# Nanobody design against a molybdopterin synthase sulfur carrier subunit

The target is the molybdopterin synthase sulfur carrier subunit from Chloroflexota: MGGIRVLDITVLYFAAYREQSGKTTEKFSLTEASILSDLIDTVLKSHPQIKCSKDRMVAAVNEEYQLHNYPLKNGDMVALIPPVSGGQINQE

The starting nanobody, numbered sequentially along its chain: EVQLVESGGGLVQAGGSLGLSCSASGLTVSRNIMGWYRQAPGKQREFVARINIGGVTDYADTVKGRFTISRDNAKNTVYLQMNSLKPEDTAVYYCSSLTPRMTEYWGQGTLVTVSS

Predicted starting complex, target first:
Amino acid sequence: MGGIRVLDITVLYFAAYREQSGKTTEKFSLTEASILSDLIDTVLKSHPQIKCSKDRMVAAVNEEYQLHNYPLKNGDMVALIPPVSGGQINQE
Amino acid sequence: EVQLVESGGGLVQAGGSLGLSCSASGLTVSRNIMGWYRQAPGKQREFVARINIGGVTDYADTVKGRFTISRDNAKNTVYLQMNSLKPEDTAVYYCSSLTPRMTEYWGQGTLVTVSS
């Protein structure tokens, strides 16, 4: 049985998250059997300037919104959707 | 085709309450981010409230504790209960939805006027 299998995940950043992360896309490698919650943890640790608590982070996997317990698969495209869009909001 | 239709706007005295409804077709409210925004004359549209697919809610600081967003999945409808209304809450209120590709859907708006 070979080495540890990993999932290659591409994250898409939009609007405020693109500005706060400094990226439009980013690739992450996670252990096999990771769920969306694990990815969100990794993103927030990598980008502490992203202004969103974990429990409020909204994500879509392959263009469908998913709950944080969603099991990831290799090659998944995960969009992080800012808590505000289409208007202005007061800064936190 | 996605349609969002607001209702429930009107004239209300300061300190009063008003409930808004947003009936959706062409999308399922329980599977999408649903929200309320408002725009007062001469001002930019501002965020009011949002509910995500997990039922987690978020509010603008100016309405926290007074407004409540909710949904009825069986009726495919989103609500905004507004309590303790103030004249500064006067605005056109819009129901919205945001797709995973950042496409925004908006209703036509419903006018809320809060008189002193």
């Amino acid at each position: 049985m070979g080495g540890i299998r990993v999932l290659d995940i591409t994250v898409l950043y939009f609007a405020a998250y693109r500005e706060q992360s400094g990226k439009t896309t980013e690739k992450f490698s996670l252990t096999e059997a990771s769920i969306l919650s694990d990815l969100i943890d990794t993103v927030l640790k990598s980008h502490p300037q992203i202004k969103c608590s974990k429990d409020r982070m909204v994500a879509a996997v392959n263009e469908e919104y998913q709950l944080h317990n969603y099991p990831l698969k290799n090659g998944d495209m995960v969009a992080l959707i800012p808590p505000v869009s289409g208007g202005q909001i007061n800064q936190e | 085709e996605v349609q969002l239709v607001e209702s429930g706007g009107g004239l209300v005295q300061a300190g009063g309450s008003l409930g808004l409804s947003c009936s959706a077709s062409g999308l399922t409210v329980s599977r999408n981010i649903m929200g309320w925004y408002r725009q007062a004359p001469g001002k930019q549209r501002e965020f009011v409230a949002r509910i995500n697919i997990g039922g987690v809610t978020d509010y603008a600081d100016t309405v926290k504790g007074r407004f409540t967003i909710s949904r009825d999945n069986a009726k495919n409808t989103v609500y905004l209960q507004m309590n303790s209304l103030k004249p500064e809450d006067t605005a056109v209120y819009y129901c919205s939805s945001l797709t995973p590709r950042m496409t925004e859907y908006w209703g036509q708006g419903t006018l809320v006027t809060v008189s002193s």

None of these binders was made or tested, so every structure and binding effect is a prediction.

## The CDR2 and CDR1 loops

What happens when the binder's asparagine 52, in CDR2, goes to valine? Computed binding goes up, and this variant becomes the incumbent, the design to beat. Asn52 only grazes the target's Val58, whereas valine packs against it, a plausible benefit of pairing nonpolar side chains. The binder's Asp58 also gains a salt bridge to the target's Arg56.

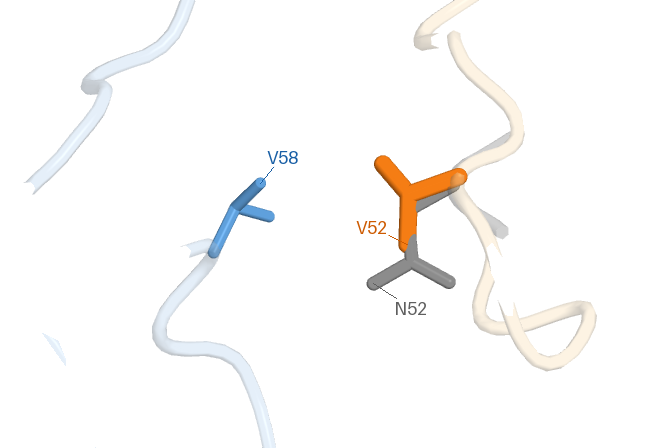
Asparagine 52 to valine beside Val58, with the old side chain gray, the new one orange and the target blue. In every panel, a dashed line is a polar contact in that particular model; the text goes by what most predictions agree on, which may be fewer bonds.

How does the binder fare with asparagine 32 to arginine and isoleucine 33 to arginine, both in CDR1? The predicted loss is large, and no reliable pose emerges. In the incumbent, Asn32 brushes the target's Tyr65, while Ile33 rests on Val58, Tyr65 and Ile81. A charge probably suits that greasy patch poorly, though either mutation could be responsible.

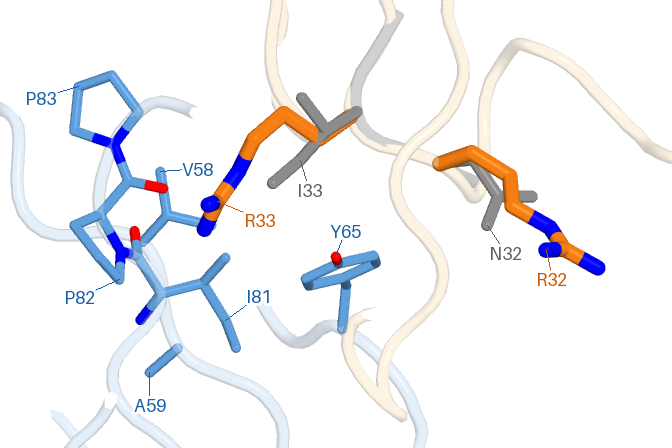
Asparagine 32 to arginine and isoleucine 33 to arginine, overlaid on the earlier pose near the target's Val58, Tyr65 and Ile81.

## The Phe14 patch and Glu64 on the target

What does methionine 102 to tyrosine do in CDR3? The modelled interaction gets much stronger, making this the new incumbent. Tyrosine keeps methionine's packing on the target's Phe14, Ile81 and Pro82, adds Ala15, and hydrogen bonds to the backbone of Pro82 and Pro83. A ring with a polar tip seems to serve both the nonpolar surface and the exposed backbone. That apparently outweighs losing the Val52 packing and a backbone hydrogen bond from the binder's Thr57 to the target's Arg56.

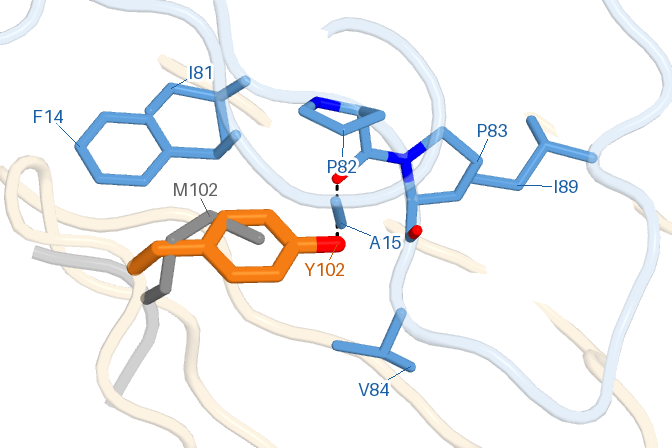
Methionine 102 to tyrosine among the target's Phe14, Ala15, Ile81, Pro82 and Pro83.

And arginine 31 to tyrosine, in CDR1? This variant is predicted to bind more weakly than the incumbent. Arg31 forms a salt bridge with the target's Glu64, which neutral tyrosine cannot replace, and the ring makes only glancing contact with Tyr65.

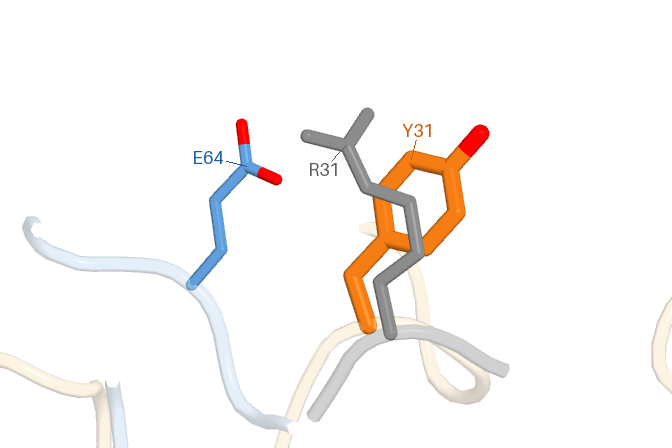
Arginine 31 to tyrosine near the target's Glu64.

What comes of taking the binder's tyrosine 102 to alanine? Computed binding drops sharply. Alanine still meets the target's Phe14 and Ile81, but gives up Ala15, Pro82 and both backbone hydrogen bonds. New contacts elsewhere, including the binder's Tyr37 against the target's Gly87, do not appear to compensate.

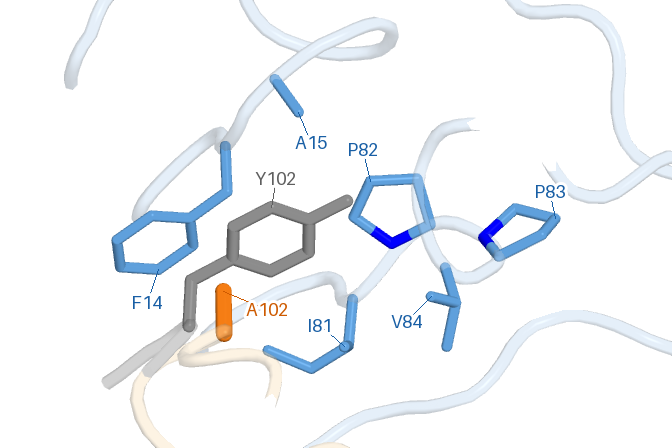
Tyrosine 102 to alanine facing the target's Phe14, Ala15, Ile81 and Pro82.

## CDR3 and neighboring CDR2 positions

How does proline 100 to phenylalanine play out in CDR3? It brings a large predicted loss. Pro100 nestles against the target's Ala60, Glu63 and Tyr65. Phenylalanine keeps the first two and trades packing on Tyr65 for a backbone hydrogen bond, while the binder's Arg101 stops packing on Glu63. The larger ring may fit poorly, or the loop may miss proline's rigidity.

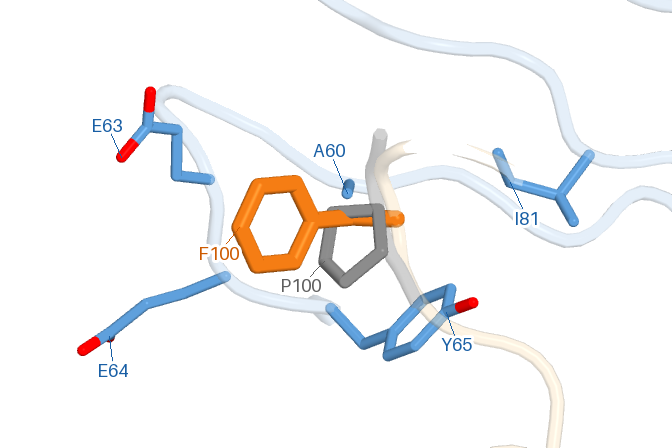
Proline 100 to phenylalanine near the target's Ala60, Glu63 and Tyr65.

What about proline 100 to alanine? The modelled interaction weakens, though less than with phenylalanine. Alanine holds on to the target's Glu63 and Tyr65 but misses Ala60, and the binder's Tyr102 loses its hydrogen bond to Pro82. Bulk cannot explain this loss, which suggests that proline's own shape and stiffness matter.

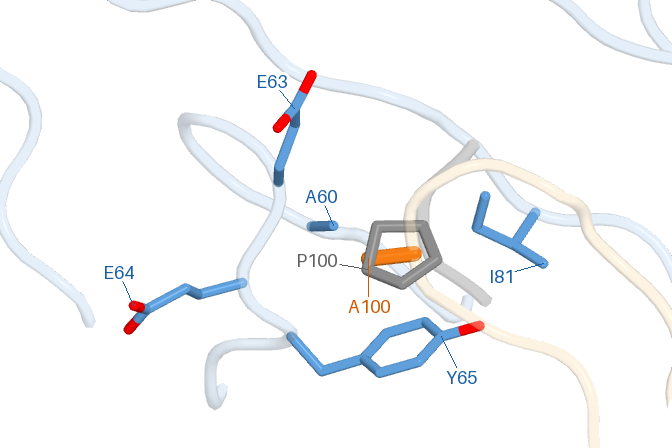
Proline 100 to alanine near the target's Ala60, Glu63 and Tyr65.

Where does tyrosine 102 to glycine leave the binder? It is predicted to bind far more weakly, with no dependable pose. Glycine removes the whole side chain that covers the target's Phe14 patch, and its flexibility may also loosen CDR3.

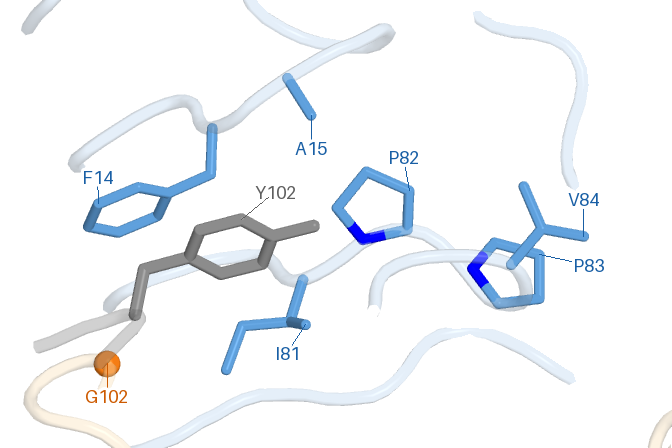
Tyrosine 102 to glycine beside the target's Phe14, Ala15, Ile81 and Pro82.

What if tyrosine 59 to leucine, in CDR2, accompanies proline 100 to phenylalanine? Computed binding falls far below the incumbent's. Neither residue at binder position 59 touches the target consistently. Phe100 keeps a backbone hydrogen bond to the target's Tyr65 but, of proline's three packing partners, retains only Glu63. Since phenylalanine alone causes a large loss, it is the likelier cause.

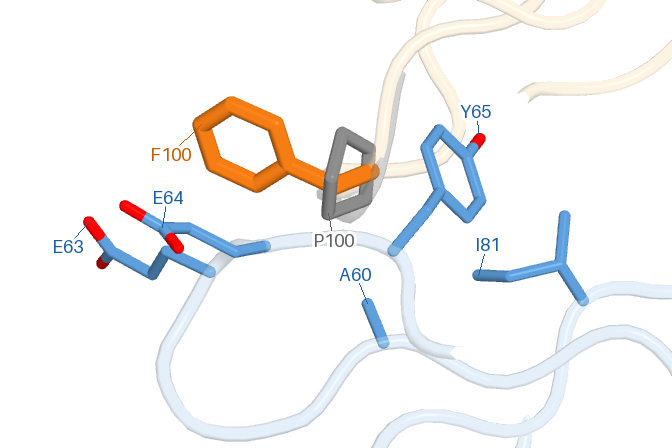
Proline 100 to phenylalanine in the double variant, near the target's Ala60, Glu63 and Tyr65.

How do leucine 98 to alanine and tyrosine 102 to arginine work together in CDR3? The modelled interaction gets much weaker, and the binder has no trustworthy placement. Leu98 normally packs on the target's Ile81 and Val84, so the pair shrinks one nonpolar contact and puts a charge at another. Their separate effects are unknown.

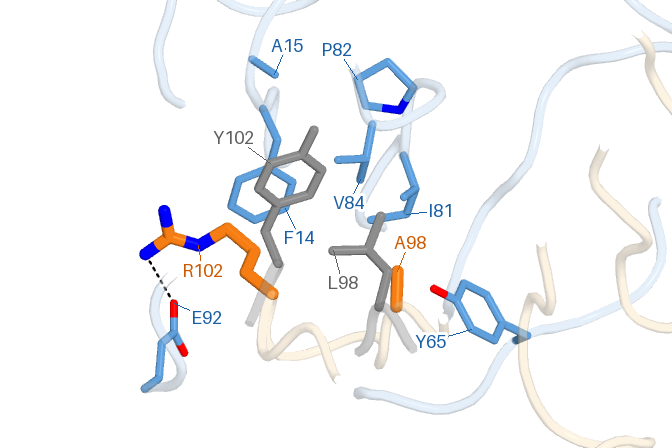
Leucine 98 to alanine and tyrosine 102 to arginine near the target's Phe14, Ile81 and Val84.

What follows from glycine 54 to phenylalanine in CDR2? The result is a predicted loss. The ring packs on the target's Leu67, which glycine scarcely reaches, but the binder's Pro100 loses contact with Ala60. Perhaps the loop needs glycine's backbone freedom; the contacts alone do not settle it.

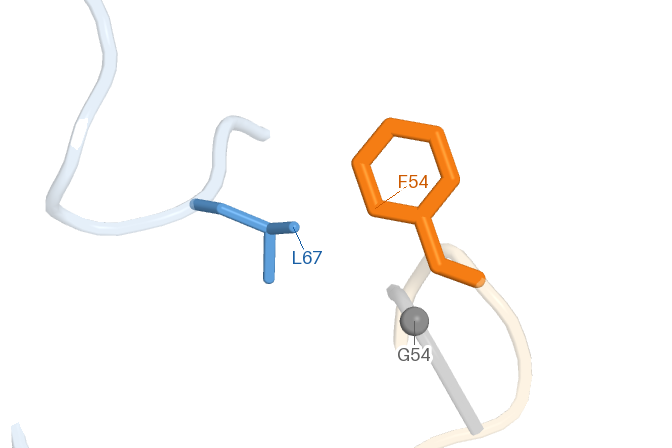
Glycine 54 to phenylalanine next to the target's Leu67.

How does the binder respond to leucine 98 to arginine? Computed binding is essentially unchanged, and the incumbent stays. Arginine keeps the backbone hydrogen bond to the target's Tyr65 and swaps packing on Ile81 and Val84 for a hydrogen bond to Ser85. The binder's Tyr102 loses both its hydrogen bonds, but its Phe47, Arg50 and Val52 gain packing, so the changes may cancel.

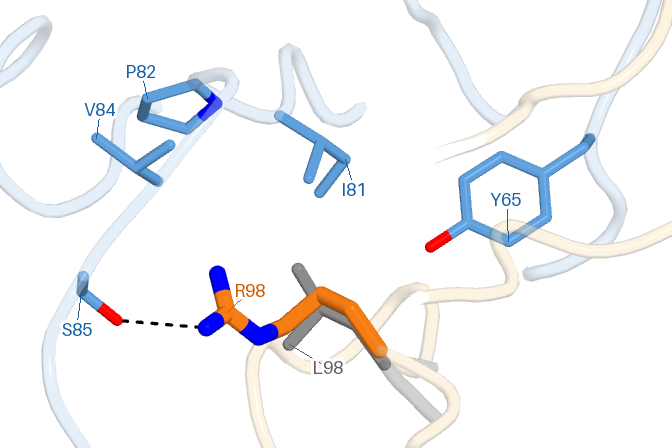
Leucine 98 to arginine near the target's Tyr65, Ile81, Val84 and Ser85.

What is the effect of aspartate 58 to glycine, in CDR2, with tyrosine 102 to tryptophan? The variant is predicted to bind much more weakly. Tryptophan covers the same four target residues as tyrosine, without the hydrogen bonds. Glycine forfeits packing on the target's Ile89 and the salt bridge to its Arg56, which now lies near the binder's like-charged Arg50. Either mutation could contribute.

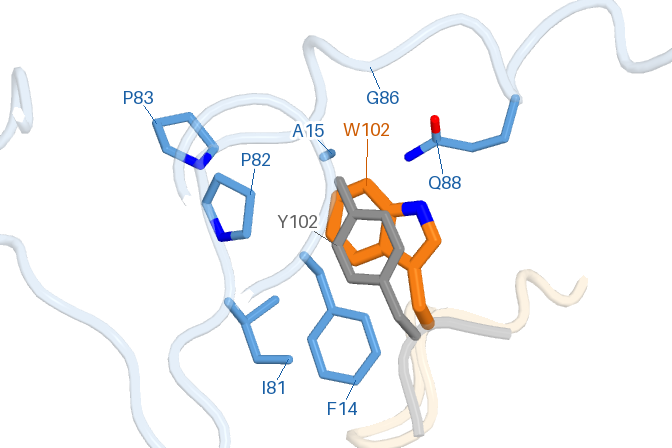
Tyrosine 102 to tryptophan among the target's Phe14, Ala15, Ile81 and Pro82.

What does proline 100 to leucine bring? Computed binding goes down steeply, and no convincing pose is found. As with phenylalanine, a larger nonpolar side chain seems a poor substitute for the compact ring against the target's Ala60, Glu63 and Tyr65.

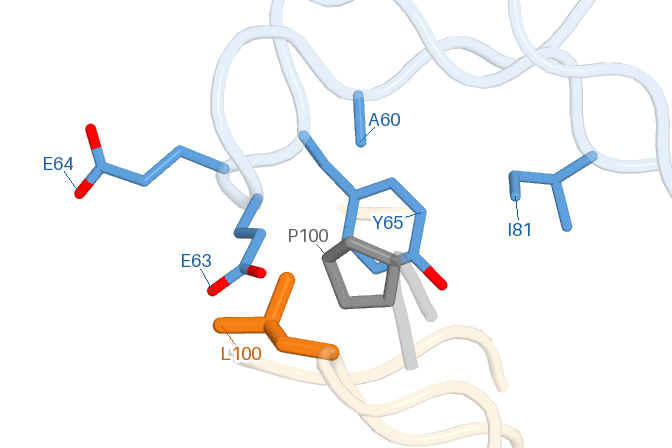
Proline 100 to leucine near the target's Ala60, Glu63 and Tyr65.

And glutamate 104 to aspartate, in CDR3? The modelled interaction holds about level, leaving the incumbent in place. The shorter acid gives up packing on the target's Val84 and just skims Gln91, while the binder's Arg31 gains a hydrogen bond to the Tyr65 backbone. The Val84 contact from this position looks dispensable.

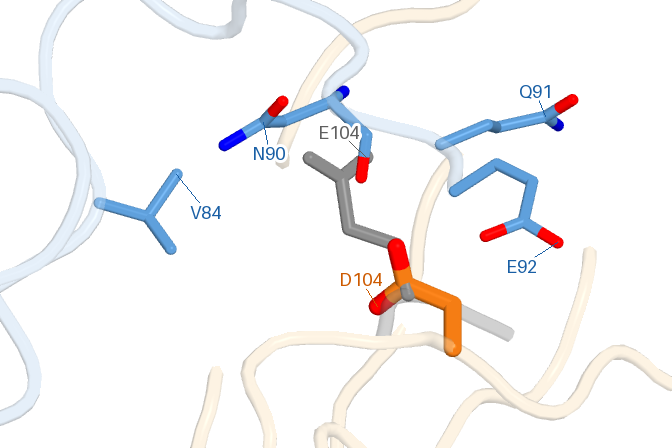
Glutamate 104 to aspartate near the target's Val84 and Gln91.

## Around the target's Tyr65

How does leucine 98 to phenylalanine turn out for the binder? There is a large predicted loss. Phenylalanine keeps the backbone bond to the target's Tyr65 and packing on Ile81, but loses Val84, and the binder's Tyr102 loses both hydrogen bonds. Arginine gives up those bonds too without a net predicted cost, so they cannot be the whole explanation. A rigid ring may adapt less well than arginine's flexible chain.

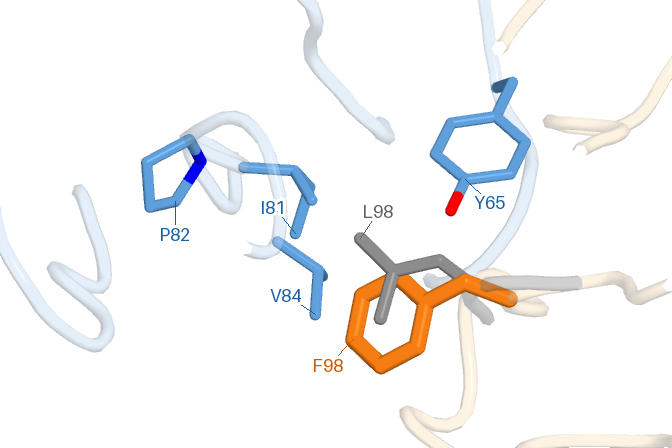
Leucine 98 to phenylalanine near the target's Tyr65, Ile81 and Val84.

What happens with isoleucine 33 to leucine in CDR1 and isoleucine 53 to valine in CDR2? Computed binding rises, and the variant becomes the incumbent. Leu33 keeps isoleucine's packing on the target's Val58 and Tyr65. Val53 meets Tyr65, Gln66 and Leu67, where the previous incumbent's Ile53 meets only Tyr65. The binder's framework gains contacts too: Gln44 and Arg45 with the target's Gly86, and Phe47 with Pro83. Small shape changes may seat the nanobody better, but neither mutation can be credited alone.

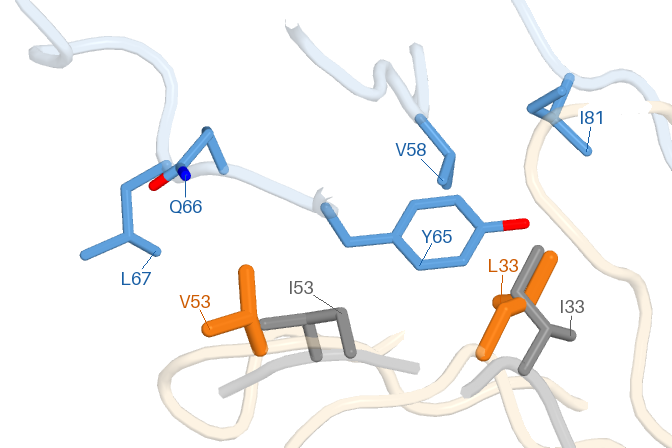
Isoleucine 33 to leucine and isoleucine 53 to valine near the target's Val58, Tyr65, Gln66 and Leu67.

## What the target wants

The best design carries Leu33, Val52, Val53 and Tyr102, has a confidently modelled interface, and is predicted to bind much more tightly than the start: EVQLVESGGGLVQAGGSLGLSCSASGLTVSRNLMGWYRQAPGKQREFVARIVVGGVTDYADTVKGRFTISRDNAKNTVYLQMNSLKPEDTAVYYCSSLTPRYTEYWGQGTLVTVSS

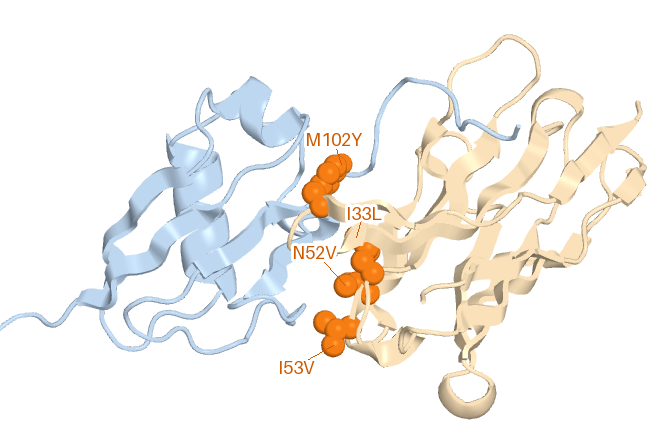
The final complex, with the target pale blue, the binder pale orange and side chains that differ from the start as orange spheres.

The predictions favor a CDR3 anchored by Tyr102, which covers the target's Phe14, Ala15 and Ile81 and hydrogen bonds to the backbone of Pro82 and Pro83. They also favor compact, rigid Pro100 against the target's Ala60, Glu63 and Tyr65. Binder position 98 accepts leucine or arginine, and 104 takes either acid.

Around the target's Val58, Tyr65 and Leu67, the preferred designs have modest aliphatic side chains at binder positions 33, 52 and 53. They also pair the binder's Arg31, Arg101 and Asp58 with the target's Glu64, Glu63 and Arg56 respectively, although only Arg31 is varied alone.

In the binder, the predictions argue against shrinking Tyr102, replacing Pro100, putting phenylalanine at 54 or 98, trading Arg31 for tyrosine, and placing arginines at 32 and 33 together.